Biochemist: What surface does this antibody Fv cover on its target, an ESX-1 secretion-associated protein from Micromonosporaceae?

The target sequence: MTGGSGDGFTVDPTALESFSKTSYARADDFDEIRGRLRDGAVGRSSFGIMPASFTLYEQYESCLDECLQALADGSEVMEVIADAVTAERDSYVNSDAAAQARFGG

The starting Fv: VH: EVQLVESGAEVKKPGSSVKVSCKASGGTFSNLQISWVRQAPGQGLEWMGRIVVIVDLIRYAQKFQGRVTITADESTSTAYMELSSLRSEDTAVYYCARNLRVTLRHIIDYWGQGTTVTVSS VL: QSALTQPASVSGSLGQSVTISCTGTSSDVGGYTYRSWYQQHPGKAPNLMIYDTTRASGVSNRFSGSKSGNTASLTISGLQAEDEADYYCSSNVTTKSWVFGGGTKLTVL

Computed backbone of the complex, before any changes:
Amino acid sequence: MTGGSGDGFTVDPTALESFSKTSYARADDFDEIRGRLRDGAVGRSSFGIMPASFTLYEQYESCLDECLQALADGSEVMEVIADAVTAERDSYVNSDAAAQARFGG
Amino acid sequence: EVQLVESGAEVKKPGSSVKVSCKASGGTFSNLQISWVRQAPGQGLEWMGRIVVIVDLIRYAQKFQGRVTITADESTSTAYMELSSLRSEDTAVYYCARNLRVTLRHIIDYWGQGTTVTVSS
Amino acid sequence: QSALTQPASVSGSLGQSVTISCTGTSSDVGGYTYRSWYQQHPGKAPNLMIYDTTRASGVSNRFSGSKSGNTASLTISGLQAEDEADYYCSSNVTTKSWVFGGGTKLTVL
């Protein structure tokens, strides 16, 4: 199982490397956006002291946490894609390359 | 099976640099991701960065950004970590290690034997 | 930067069980419950034992990982003398942030 089968298709290593690099760059973009969101987060004091502001702040912070998590997940998904493209060349042509954090065969 | 063999122990003076090598065998080097992790005496583990060899893409831990350089040489199947402007606090064992991705997270499933770097006047 | 908190030391008698905890202490880690566990004997490199709740290849079934909320646990049953070591949990929070706990020294009595 893997890319790189012997079925006569042609693999362009340069295109695979370029796609992988682009996917890593997108992961960096997610990390950058996440960092800006976290750094721009407002504290409790920005919500004032009225009783309703405590509930609003709690809702804001929960939403912020969910957004930060979604951005982190997006970054990791882009790296999963990049790693999968990189693994296509790992076609397991080397008997020692059958790393077991691996697929079923 | 992948094996990682690091260069020998080094004694360095403050202000200098050290470059530790990590020679890989038993697999396809270009398909590796290699992390560098250090451990000061009596202390815990500290991740320094990783390289995705095939695309020469490096992720540095923020603490080391600007002082550490991670590279790889495919022709010799060797990764390198160079730490500059050494201080006594950089005295540690430096490990290279195979970095794998499992779902959305990373693991280190094989470690080199470690390189002791001692920084003293 | 997030931190992972482990007890500094734990102990147990031969044949008993011991559990080592690993709790996230920052908001970034609170949403990431994935933890890996590494064993390190003195003078040796660490070895991967558990990733998330799965044993690494070749690791005895005496080692198990579990998680609940923001805390992961490593349980070692049927303690043997060879289990005396330092144990580290870890988590990668972002693509540039990989955190290890401070480590737990396990003493087998």

Structural biologist: A helical, largely acidic face that includes Tyr24, Glu76, Glu79 and Asp83. Nothing here comes from an assay: structures and effects on binding are all predictions. Numbering is sequential along each chain. Binder residues carry VH or VL, and the rest are the target's.

Biochemist: The first step puts threonine in place of VH Val55, which rests against Lys21 and Tyr24, and proline in place of VL Asp28, which pairs with Arg38. Is that bad news?

Structural biologist: Yes, predicted binding suffers. No reliable pose emerges, so contacts cannot explain why.

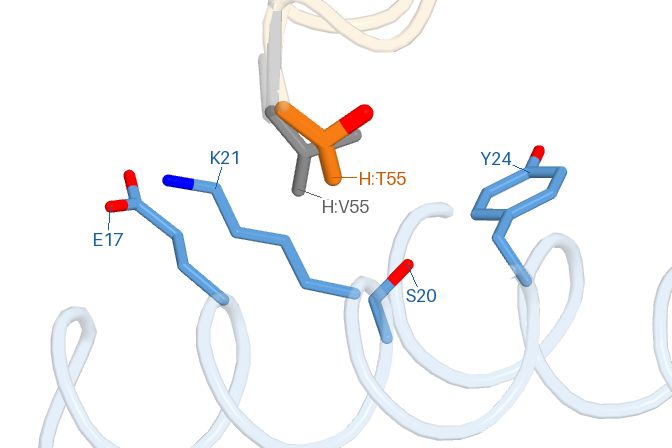
Threonine (orange) in place of VH Val55 (gray), overlaid on the earlier pose, with target Lys21 and Tyr24 (blue). These views use one predicted model apiece and draw its polar contacts as dashes; the discussion ignores those that don't recur across predictions.

Biochemist: Take methionine in place of VH Val52, which touches Tyr24, and serine in place of VL Thr95, which hydrogen-bonds to Asp31 and touches Glu79. Harmful or helpful?

Structural biologist: Harmful, the prediction says. The pose is uncertain, and either mutation could be responsible.

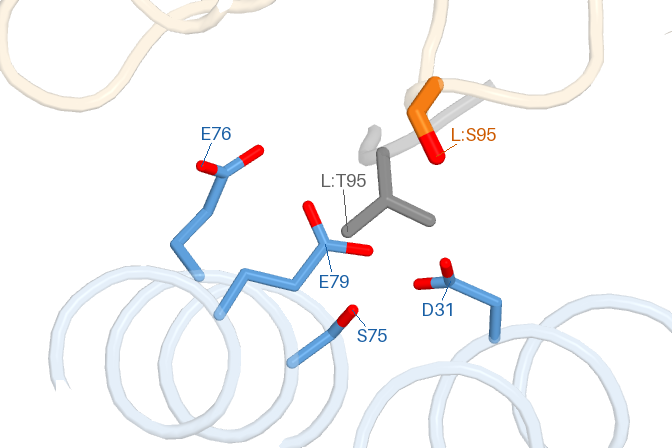
Serine in place of VL Thr95, with target Asp31 and Glu79.

Biochemist: Next comes alanine in place of VH Ile54, which lies against Thr86 and Arg89, and tryptophan in place of VH Thr103, which grazes Val80. Does that compromise binding?

Structural biologist: No, it's a predicted improvement, and both carry forward. The alanine only brushes Thr86, Arg89 and Asp90, while the tryptophan settles against Val80. Covering that hydrophobic side chain may help, though neither mutation is tested alone.

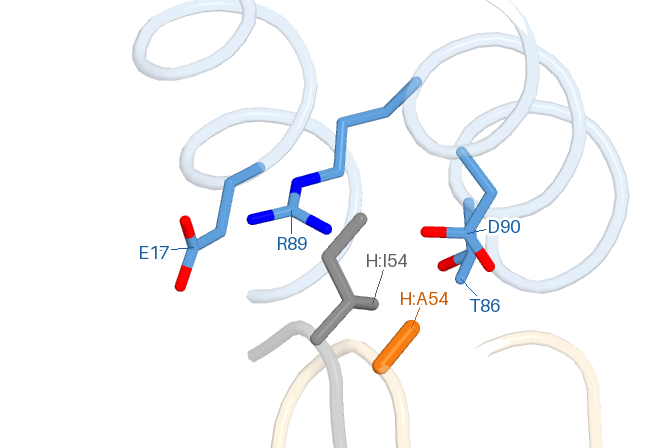
Alanine in place of VH Ile54, with target Thr86, Arg89 and Asp90.

Biochemist: VL Thr94 now touches Arg34, while VL Thr95 contacts Ser75 and Glu79 and hydrogen-bonds to Asp31 and, through backbone, Glu76. With arginine in place of the first and isoleucine in place of the second, does binding go down?

Structural biologist: Yes, computed binding falls sharply, with no dependable pose. Repulsion from Arg34 or loss of the Asp31 bond might contribute.

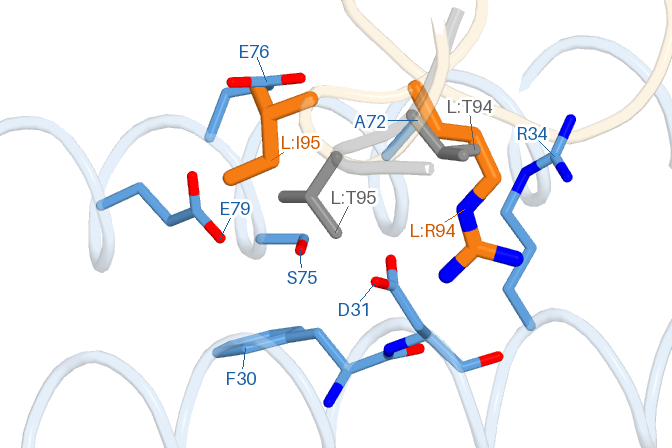
Arginine and isoleucine in place of VL Thr94 and VL Thr95, overlaid on the earlier pose, with target Asp31 and Arg34.

Biochemist: Does affinity improve with isoleucine in place of VH Val52, against Tyr24, and arginine in place of VL Ser27, which has no lasting contact?

Structural biologist: No, predicted affinity drops. Isoleucine keeps the Tyr24 contact, and arginine forms salt bridges with Glu61 and Asp65. Losses elsewhere may outweigh these: VH Leu104 leaves Val77, and VL Thr95 loses its backbone bond to Glu76.

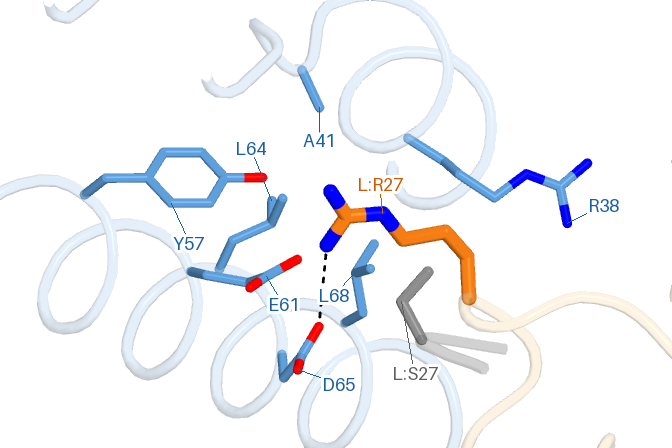
Arginine in place of VL Ser27, with target Glu61 and Asp65.

Biochemist: Consider arginine in place of VH Leu104, which sits against Asp73, Glu76 and Val77, and tyrosine in place of VH His106, which skims Glu76 and Glu79. Bad news?

Structural biologist: Yes, modelled binding suffers. Arginine pairs with Asp73 and Glu76, and tyrosine hydrogen-bonds to Asp83. But VH Arg101 loses its bridge to Glu76, and VH Arg59 its bridge to Glu79, so the newcomers may disrupt existing pairings.

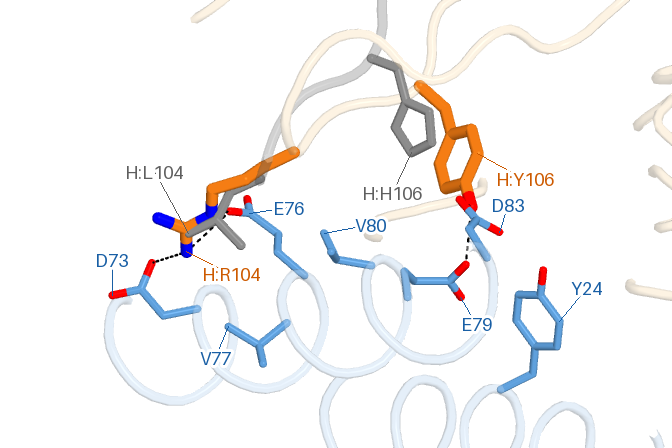
Arginine and tyrosine in place of VH Leu104 and VH His106, with target Asp73, Glu76 and Asp83.

Biochemist: Now take tryptophan in place of VL Asp28, which bridges to Arg34 and Arg38, and histidine in place of VL Thr95, Asp31's partner. Does that compromise binding relative to the best design so far?

Structural biologist: No, the prediction roughly matches it, and the pair is not kept. Tryptophan hardly reaches the arginines. Histidine touches Ala27 and Glu79, hydrogen-bonds to Ser75 and retains the backbone bond to Glu76, perhaps offsetting the lost bridges.

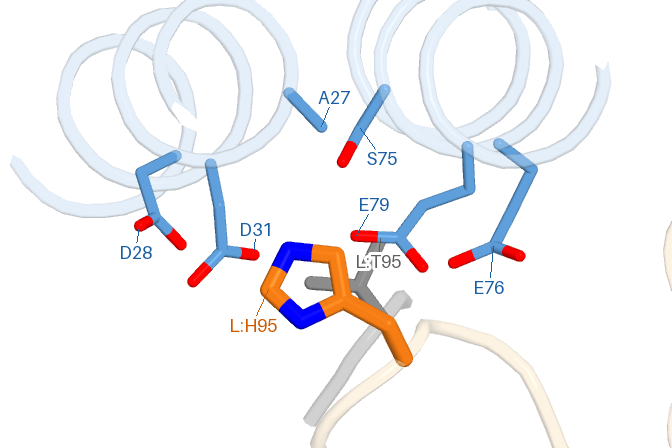
Histidine in place of VL Thr95, with target Ala27, Ser75 and Glu79.

Biochemist: VH Arg59 bonds to Tyr24's backbone and pairs with target Asp28 and Glu79. Is asparagine in its place harmful or helpful?

Structural biologist: Harmful to predicted binding, and the pose is unresolved. A short, neutral amide probably cannot replace a long, positive side chain spanning two acids.

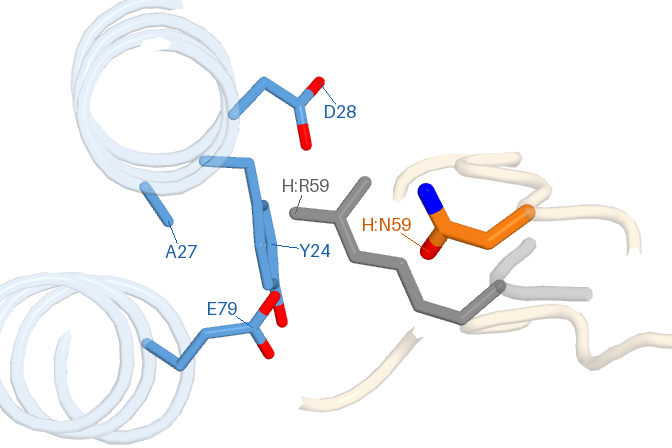
Asparagine in place of VH Arg59, with target Tyr24, Asp28 and Glu79.

Biochemist: With glycine in place of VH Trp103, which covers Val80, and lysine in place of VL Asn92, currently without a stable contact, does binding go down?

Structural biologist: No, predicted binding rises greatly, and both are kept. Glycine scarcely meets Val80, while lysine bridges to Glu76 and Glu79, although VH Arg59 releases Glu79. VH Ser30 gains a hydrogen bond to Asp90, and VL Tyr34 one to Glu76. Charge matching plausibly helps, but so might glycine's flexibility.

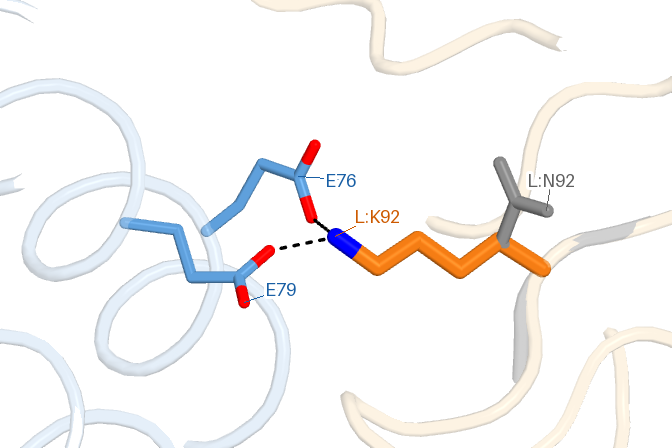
Lysine in place of VL Asn92, the old binder overlaid on the new pose, with target Glu76 and Glu79.

Biochemist: Does affinity improve with asparagine in place of VH Gln33, which hydrogen-bonds to Asp83, and histidine in place of VH Val55, which touches Glu17 and Thr86 and has a backbone bond to Lys21?

Structural biologist: No, computed affinity drops. Histidine spreads across Glu17, Ser20, Lys21 and Tyr24 and bonds to Thr86. Asparagine, one carbon shorter than glutamine, loses Asp83, which may cost more than histidine adds.

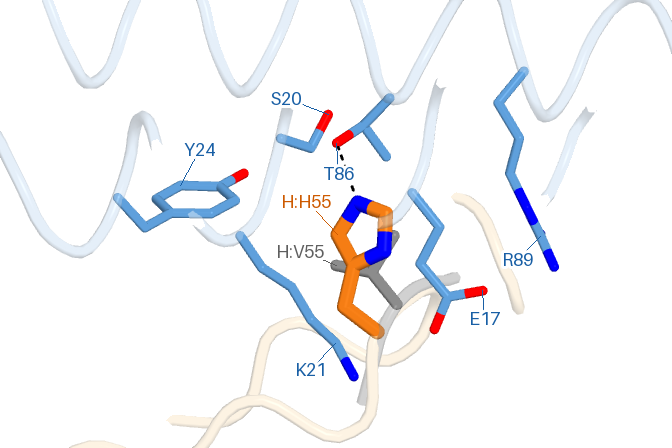
Histidine in place of VH Val55, with target Glu17, Tyr24 and Thr86.

Biochemist: Is it bad news to put lysine in place of VH Arg50, paired with Glu79, and leucine in place of VH Ala54, which now touches Asp90 and has a backbone bond to Arg89?

Structural biologist: Yes, binding is expected to suffer. Leucine contacts Thr86, Arg89 and Asp90 without that bond, and lysine finds no regular partner. Reaching Glu79 may require arginine's longer, forked side chain.

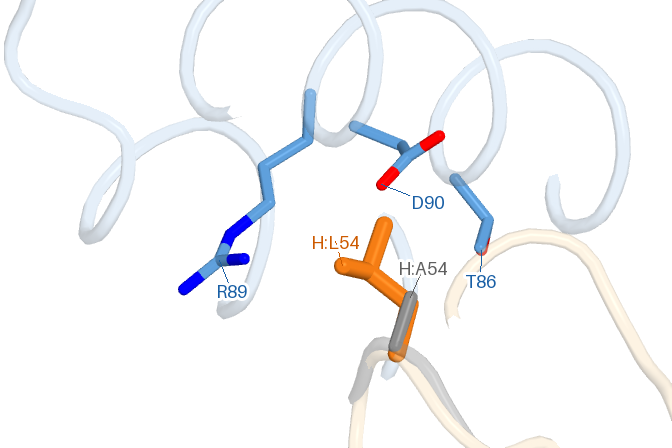
Leucine in place of VH Ala54, with target Thr86, Arg89 and Asp90.

Biochemist: What about isoleucine in place of VH Val55, beside Glu17 and Thr86, and glutamate in place of VL Lys96, which grazes target Asp28? Harmful or helpful?

Structural biologist: Harmful, as modelled. Isoleucine contacts Glu17, Lys21 and Tyr24, but VH Val52 loses Tyr24 and VH Arg101 its Glu76 bridge. Glutamate touches Tyr24 and sits near target Asp28, which probably repels it.

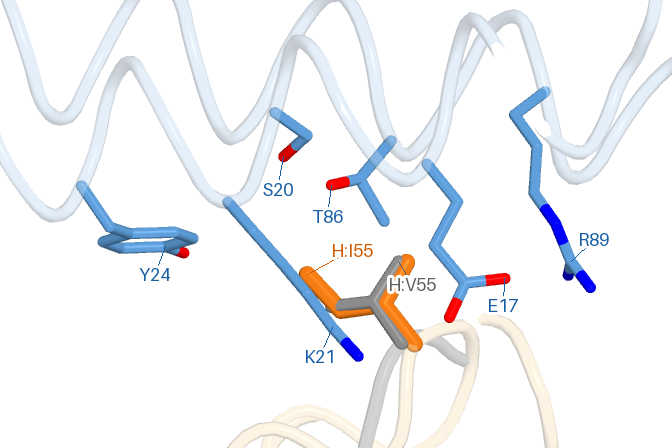
Isoleucine in place of VH Val55, with target Glu17, Lys21 and Tyr24.

Biochemist: VH Arg101, in the third heavy-chain binding loop, bridges to Glu76, Glu79 and Asp83 and leans on Val80. Does proline in its place compromise binding?

Structural biologist: Yes, severely, in the prediction. Proline merely brushes Asp83, and VL Lys92 loses Glu79 too. Removing the charge that engages three acids is the likely cause, and proline may also distort the loop.

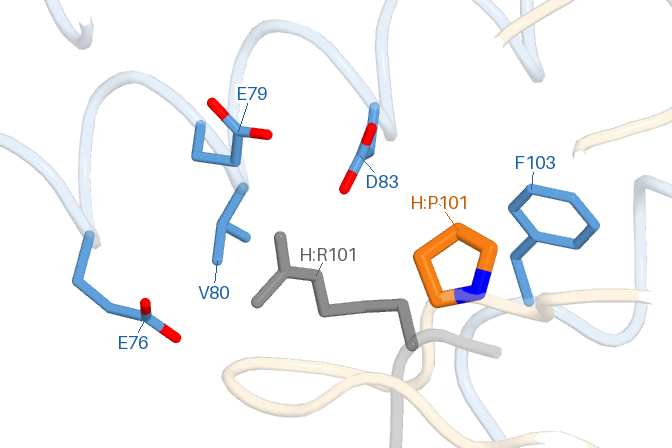
Proline in place of VH Arg101, with target Glu76, Glu79 and Asp83.

Biochemist: With isoleucine in place of VH Val52, against Tyr24, and serine in place of VL Thr94, now against Asp31, does binding go down?

Structural biologist: No, predicted binding stays about level, and neither is kept. Both contacts persist, as seems reasonable for such conservative mutations.

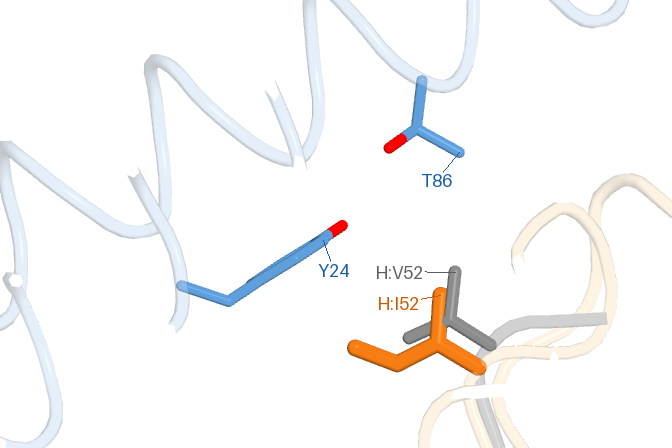
Isoleucine in place of VH Val52, with target Tyr24 and Thr86.

Biochemist: Does tyrosine in place of VH Leu57, which lies against Lys21 and Tyr24, improve affinity?

Structural biologist: Yes, predicted affinity improves, and it stays. Tyrosine keeps both contacts and hydrogen-bonds to target Asp28 and Ala25's backbone, while Glu79 switches from VH Arg101 to VH Arg59. The ring apparently preserves leucine's packing while the hydroxyl reaches polar partners.

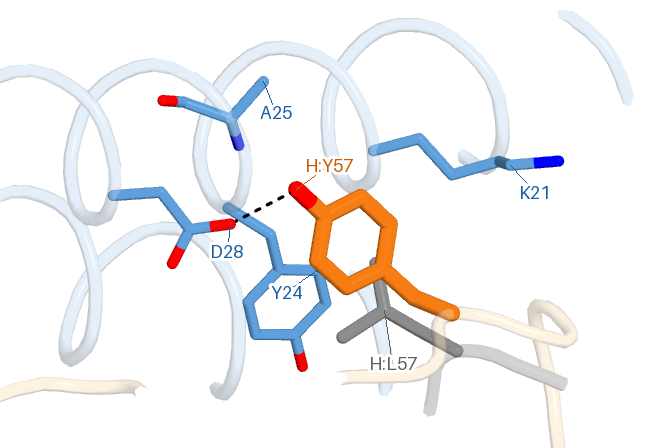
Tyrosine in place of VH Leu57, with target Lys21, Tyr24, Ala25 and Asp28.

Biochemist: Which design is best overall?

Structural biologist: That one, with VH Ala54, VH Tyr57, VH Gly103 and VL Lys92. Its predicted binding is far better than the starting design's.

Its sequence: VH: EVQLVESGAEVKKPGSSVKVSCKASGGTFSNLQISWVRQAPGQGLEWMGRIVVAVDYIRYAQKFQGRVTITADESTSTAYMELSSLRSEDTAVYYCARNLRVGLRHIIDYWGQGTTVTVSS VL: QSALTQPASVSGSLGQSVTISCTGTSSDVGGYTYRSWYQQHPGKAPNLMIYDTTRASGVSNRFSGSKSGNTASLTISGLQAEDEADYYCSSKVTTKSWVFGGGTKLTVL

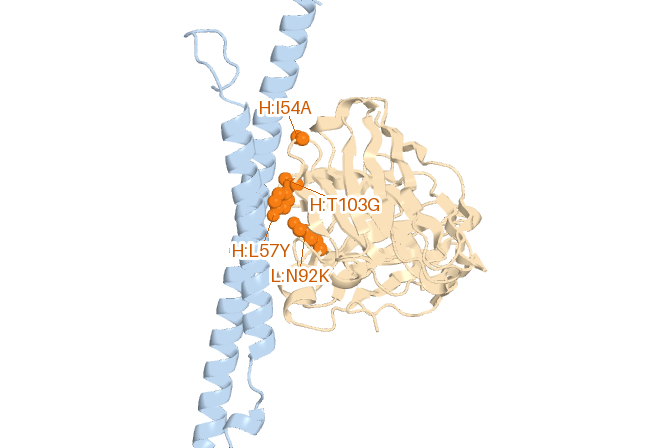
The final complex, with the target pale blue, the binder pale orange and side chains that differ from the start as orange spheres.

Biochemist: So what does this target want from a binder?

Structural biologist: The predictions favor long, positive side chains facing Glu76, Glu79, Asp83 and target Asp28. Single mutations support VH Arg59 and VH Arg101, while VH Arg50 and VL Lys92 rest on paired ones, as does VH Gln33's bond to Asp83. Around Tyr24, they favor compact hydrophobic residues at VH 52 and VH 55, and a hydrogen-bonding ring at VH 57. Small residues suffice at VH 54 and VH 103.

They argue against shortening those arginines and, less certainly, against putting like charges together near Arg34 or target Asp28, or adding salt bridges that displace existing ones.